The target is the ribonuclease P protein component of Carboxydothermus hydrogenoformans: MNKCRFLSKNEEYRNIYQNGRSIASRYFVVYYLKNEDEKKLPSFGISVSKKIGKAVVRNRLRRRLKEALKRLCFEFLPGYDYVIIPRLSFKNDEFSVILEQLLYIIKLMKRSIDNA

The starting design is a 67-residue minibinder: QEELARRAAEFLDAFDQFLEQREEGVFELTESERKFFGNSFTQLADLKKQGVDLSNIPGAIDFDFDQ

All structures and binding effects described here are computed predictions, not measurements.

The binder's first helix lies against target Lys51, Arg87 and Leu88, and the following loop pairs its backbone with target Ser22 and Ala24. The second helix covers target Tyr17, Val29, Tyr31 and Ile85, while an acidic tail runs past target Lys50, Arg58, Arg62 and Lys66. Each design is compared with its parent, the best design so far.

## D13W and P58Q

With D13W in the first helix and P58Q in the tail, predicted binding is essentially unchanged. Trp13 gives up a salt bridge to target Lys51 but still touches it and reaches Leu88, while Gln58 adds a backbone hydrogen bond to Lys51. Gains and losses may cancel, and neither substitution is kept.

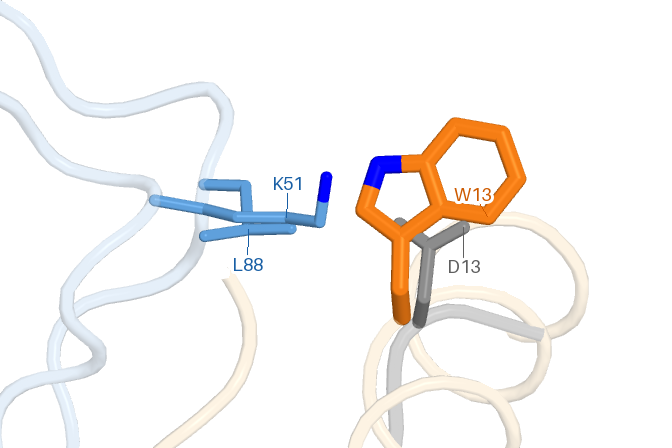
D13W beside target Lys51 and Leu88, with the old side chain gray, the new one orange and target residues blue. In every panel, a dashed line is a polar contact in that particular model; the text follows the consensus of the predictions, so the two can differ.

## D16K and L54F

D16K and L54F together reduce predicted binding. In the parent, Asp16 forms a salt bridge with target Arg87, and loop residue Leu54 grazes target Lys50. No reliable pose emerges, but repulsion between lysine and arginine is a plausible cause.

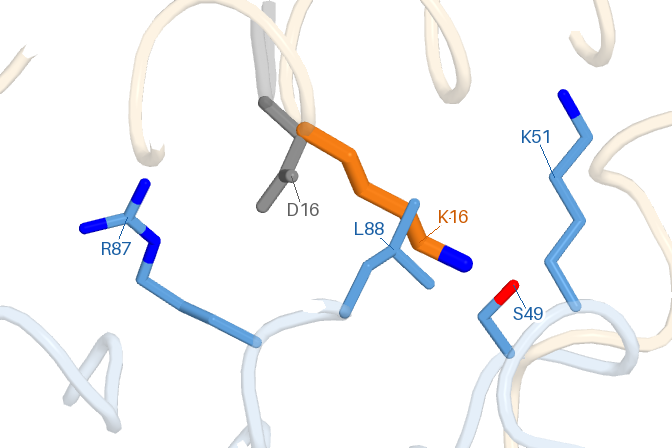
D16K overlaid on the parent's pose, near target Arg87 and Leu88.

## F27Y and R34L

Combining F27Y in the connecting loop with R34L in the second helix reduces predicted binding. Phe27 rests on target Ala24, and Arg34 hydrogen-bonds to the backbone of target Tyr17, Gln18 and Gly20. A leucine side chain cannot make those bonds, though the variant's placement is uncertain.

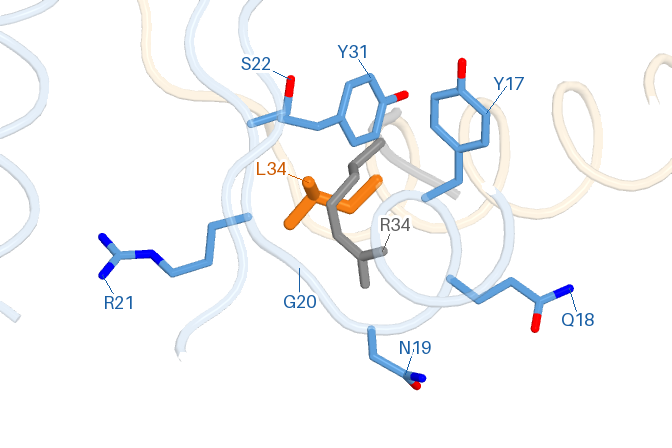
R34L overlaid on the parent's pose, near target Tyr17, Gln18 and Gly20.

## L19F and V26L

With L19F and V26L, predicted binding is reduced. The parent's Leu19 meets target Ala24 and Arg87, and its Val26 nestles among target Ile23, Ser25, Tyr104 and Leu108. Larger side chains may crowd these sites, but there is no dependable model to confirm it.

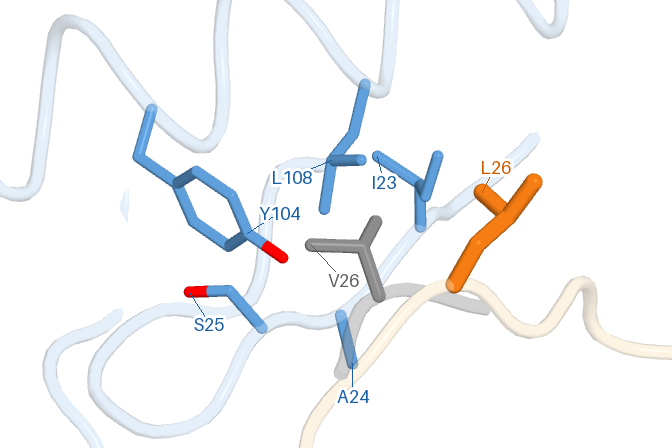
V26L among target Ile23, Ser25, Tyr104 and Leu108.

## L19V

L19V, in the first helix, leaves predicted binding about the same. The binder shifts, with Val19 touching target Val29 instead of Ala24 and Arg87. Binder Phe15 gains target Tyr17 and Ile85, perhaps offsetting the salt bridge that binder Asp16 loses. Leu19 stays.

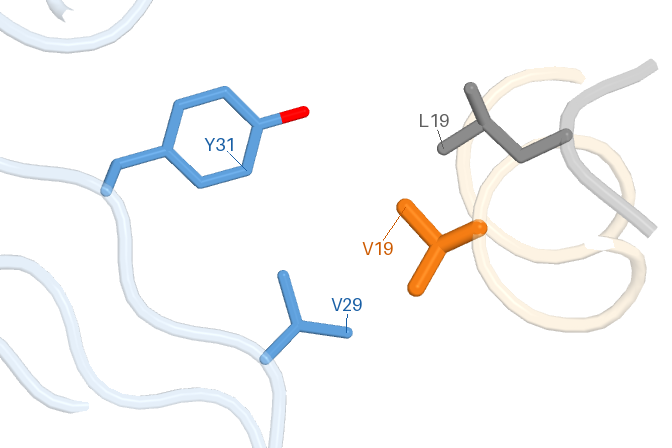
L19V near target Val29 and Tyr31, with the parent overlaid on the new pose.

## G25Q and D46H

The pair G25Q and D46H reduces predicted binding. Loop residue Gly25 only skims the target, whereas Asp46 in the second helix bonds with target Asn10 and Arg14. The new pose is unresolved; losing either the charge or glycine's flexibility could matter.

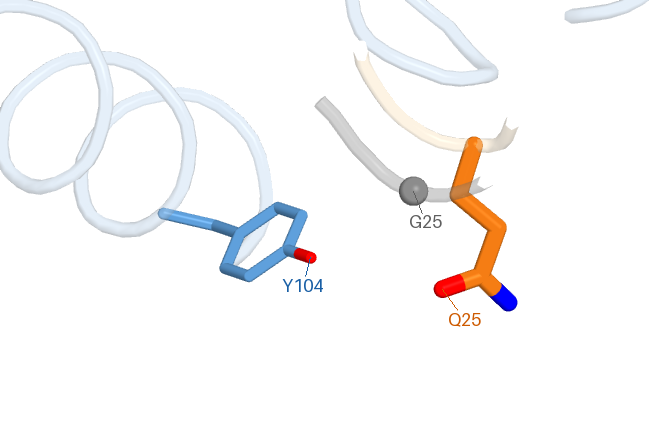
G25Q near target Tyr104.

## E28L

On its own, E28L reduces predicted binding. In the parent's loop, Glu28 makes a salt bridge with target Arg21 and a hydrogen bond with Ser112. The variant cannot be placed confidently, but leucine's inability to supply either is a likely explanation.

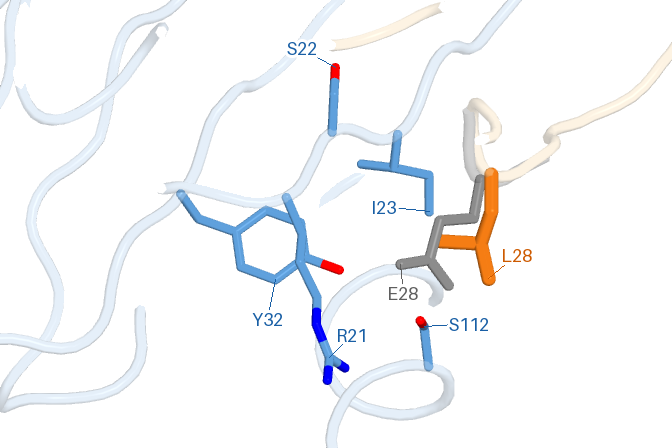
E28L near target Arg21 and Ser112.

## R34Y and I61E

When R34Y accompanies I61E, predicted binding is reduced, and no trustworthy pose results. Tyrosine probably cannot reproduce Arg34's bonds to the target backbone. Glutamate also puts a charge where the tail's Ile61 lies along target Ser47, Val48 and Ser49.

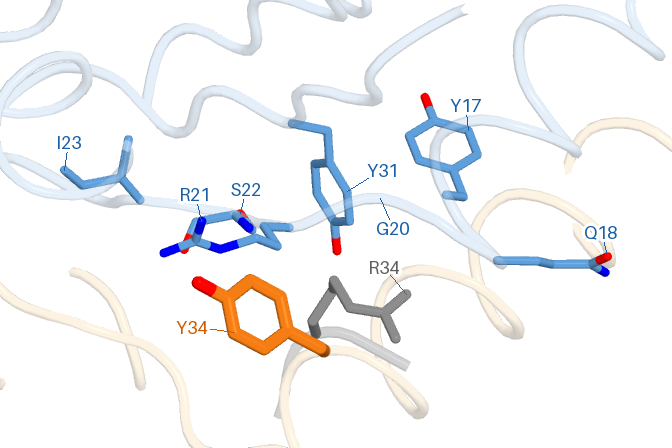
R34Y overlaid on the parent's pose, near target Tyr17, Gln18 and Gly20.

## I57D

The loop substitution I57D reduces predicted binding. Ile57 merely brushes target Lys50 and the variant's pose is uncertain, so the contacts do not explain this result.

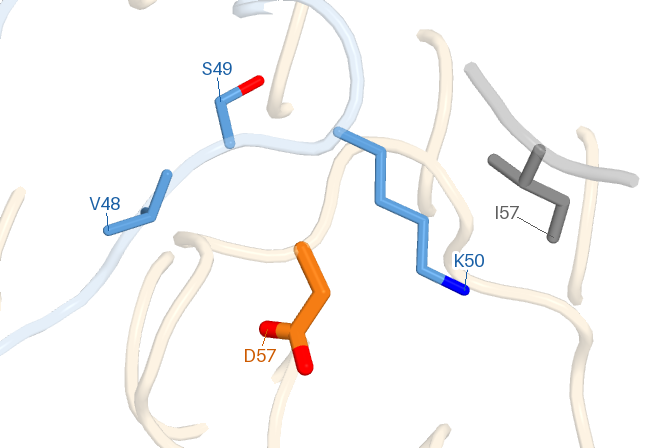
I57D overlaid on the parent's pose, near target Val48, Ser49 and Lys50.

## F41L

F41L, in the second helix, improves predicted binding and is carried forward. Phe41 touches target Tyr17, Ser47 and Ile85, of which Leu41 keeps only Tyr17. Binder Phe37 now reaches Ile85 and binder Lys49 meets target Asn10, suggesting that the smaller side chain lets the helix settle better.

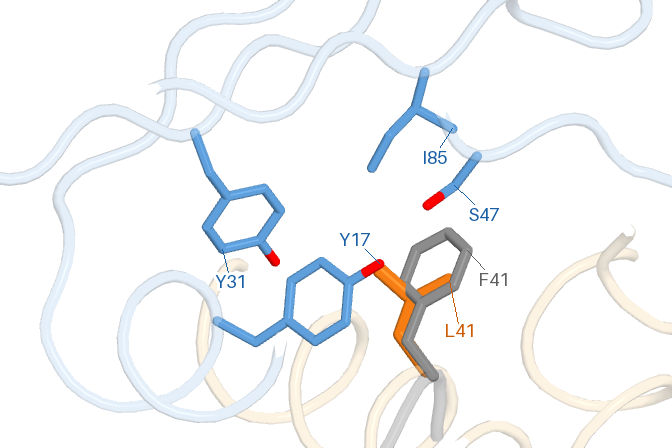
F41L among target Tyr17, Tyr31, Ser47 and Ile85.

## R34W and P58Q

With R34W and P58Q, predicted binding is greatly reduced and the pose becomes unreliable. The parent's Arg34 bonds to the backbone of target Gln18 and Gly20, while Pro58 hardly meets target Lys51. P58Q was tolerated in an earlier pairing, so the bulky tryptophan is the likelier cause.

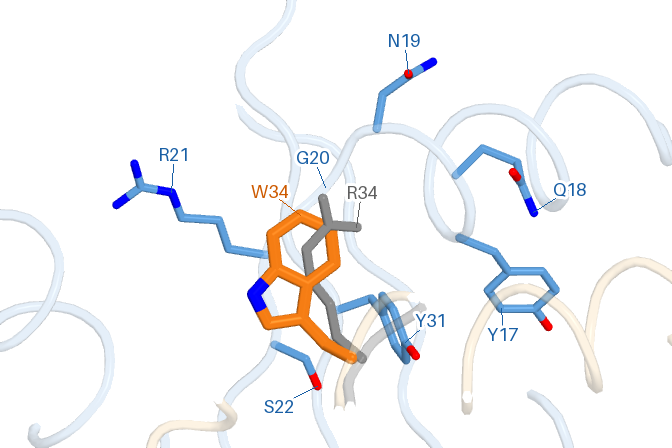
R34W near target Gln18, Gly20 and Tyr31.

## F37M and T42I

F37M and T42I, both in the second helix, improve predicted binding and enter the parent. Met37 retains phenylalanine's contacts with target Val29, Tyr31 and Ile85. Ile42 still touches target Arg14 and trades a hydrogen bond to Gln18 for packing against Tyr17 and Gln18. Broader nonpolar coverage may help, though neither substitution is tested alone.

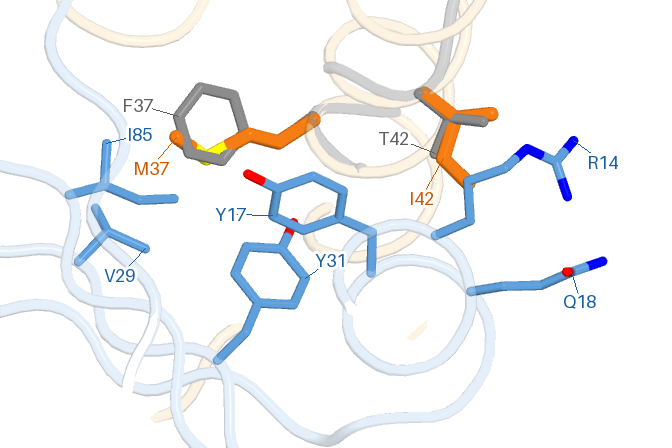
F37M and T42I against target Arg14, Tyr17, Gln18, Val29, Tyr31 and Ile85.

## F27Y and L41F

Pairing F27Y with the reversion L41F reduces predicted binding. Tyr27 keeps the backbone bond to target Ala24 but loses the packing there. Phe41 regains target Ile85, while binder Met37 loses Tyr31 and Ile85, consistent with a ring at position 41 crowding out its neighbor.

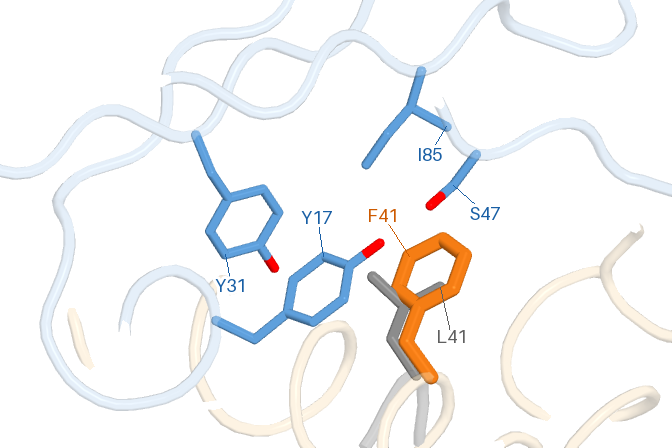
L41F among target Tyr17, Tyr31, Ser47 and Ile85.

## A45L and A60S

With A45L in the second helix and A60S in the tail, predicted binding is improved, and both are kept. Where Ala45 scarcely reaches target Asn10, Leu45 spans Asn10, Tyr13, Arg14 and Tyr17. Ser60 retains the backbone bond to target Lys50 but not alanine's packing. The surface newly covered by leucine seems the likelier contributor.

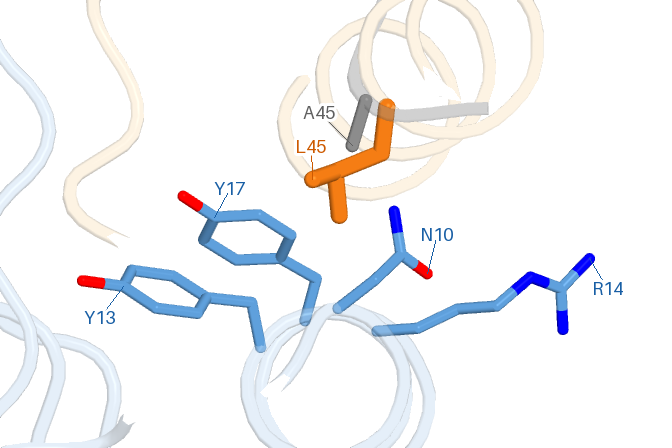
A45L against target Asn10, Tyr13, Arg14 and Tyr17.

## E20I and Q67V

E20I in the first helix and Q67V at the C-terminus reduce predicted binding. Before and after, position 20 only grazes target Arg87 and position 67 has no lasting partner. Binder Asp16 loses a hydrogen bond to the backbone of target Leu88, but the contacts otherwise explain little.

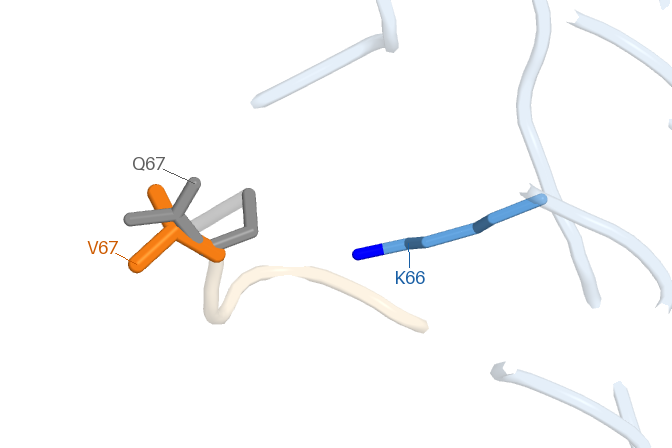
Q67V near target Lys66.

## D13V and V26A

Together, D13V and V26A improve predicted binding and are retained. Val13 gives up the salt bridge to target Lys51 and rests against Lys51 and Leu88. Ala26 releases target Ile23 but keeps Ser25, Tyr104 and Leu108, and binder Ile61 gains a backbone hydrogen bond to target Lys50. Trp13 also reached Leu88 without a net gain, so that contact alone may not be the reason.

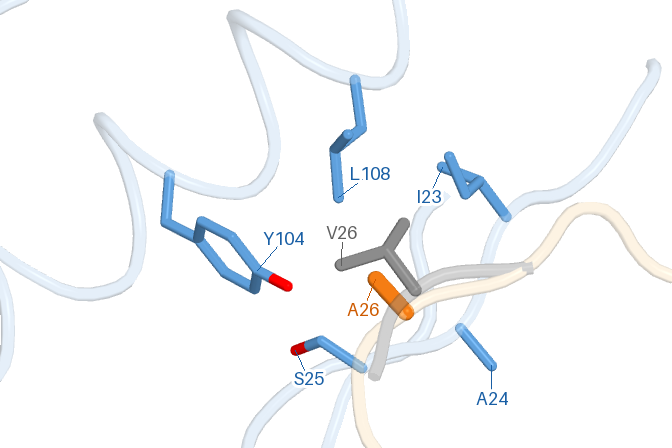
V26A among target Ile23, Ser25, Tyr104 and Leu108.

## L19K and D62L

With L19K and D62L, predicted binding is greatly reduced. Lys19 largely loses leucine's contact with target Arg87. Leu62 keeps the backbone pairing with target Val48 but forfeits aspartate's salt bridges to Lys50, Arg58 and Arg62. Both substitutions probably suit this positively charged surface poorly.

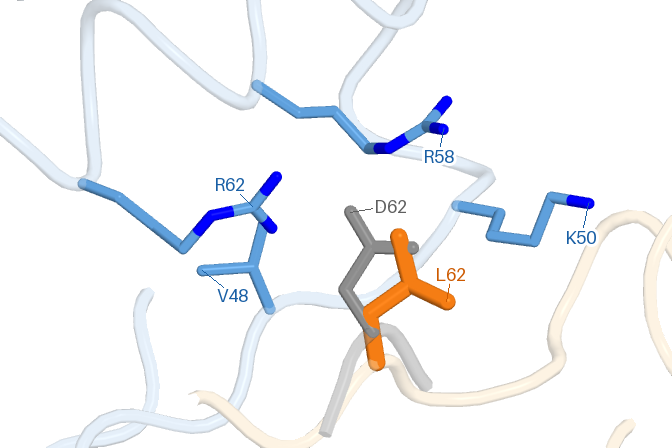
D62L among target Val48, Lys50, Arg58 and Arg62.

## The resulting design

The best design carries D13V, V26A, F37M, F41L, T42I, A45L and A60S: QEELARRAAEFLVAFDQFLEQREEGAFELTESERKFMGNSLIQLLDLKKQGVDLSNIPGSIDFDFDQ

Its predicted binding is greatly improved over the start, and its interface is modelled with confidence.

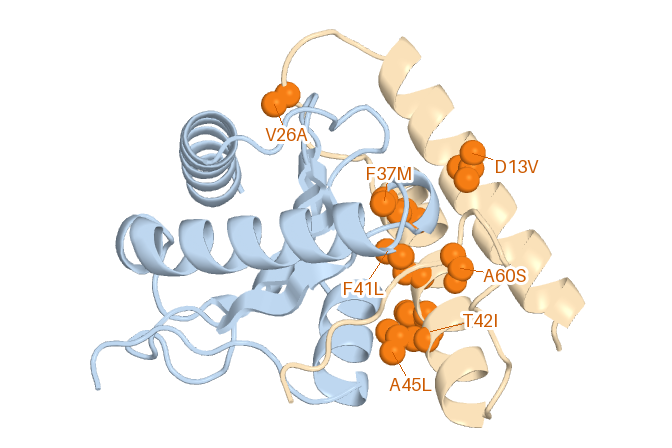
The final complex, with the target pale blue, the binder pale orange and substituted side chains as orange spheres.

## What this target wants

The predictions favor nonpolar, nonaromatic side chains along the second helix: Met37 against target Val29, Tyr31 and Ile85, and Leu41, Ile42 and Leu45 over the patch formed by target Tyr13, Arg14 and Tyr17. Compact Val13 and Ala26 are favored as a pair. Of the retained substitutions, only F41L is supported in isolation.

Around this core, the models favor acidic residues facing basic ones: binder Asp16 with target Arg87, Glu28 with Arg21, Asp46 with Arg14, and Asp62 with Lys50, Arg58 and Arg62. They also favor keeping binder Arg34 bonded to the target backbone, along with the backbone pairing at binder positions 27, 29, 60 and 62.

The changes to avoid, judging mostly from paired substitutions, are removing those acids, replacing Arg34, restoring a ring at position 41, enlarging positions 19 and 26 together, and putting an acid in place of Ile57 or Ile61.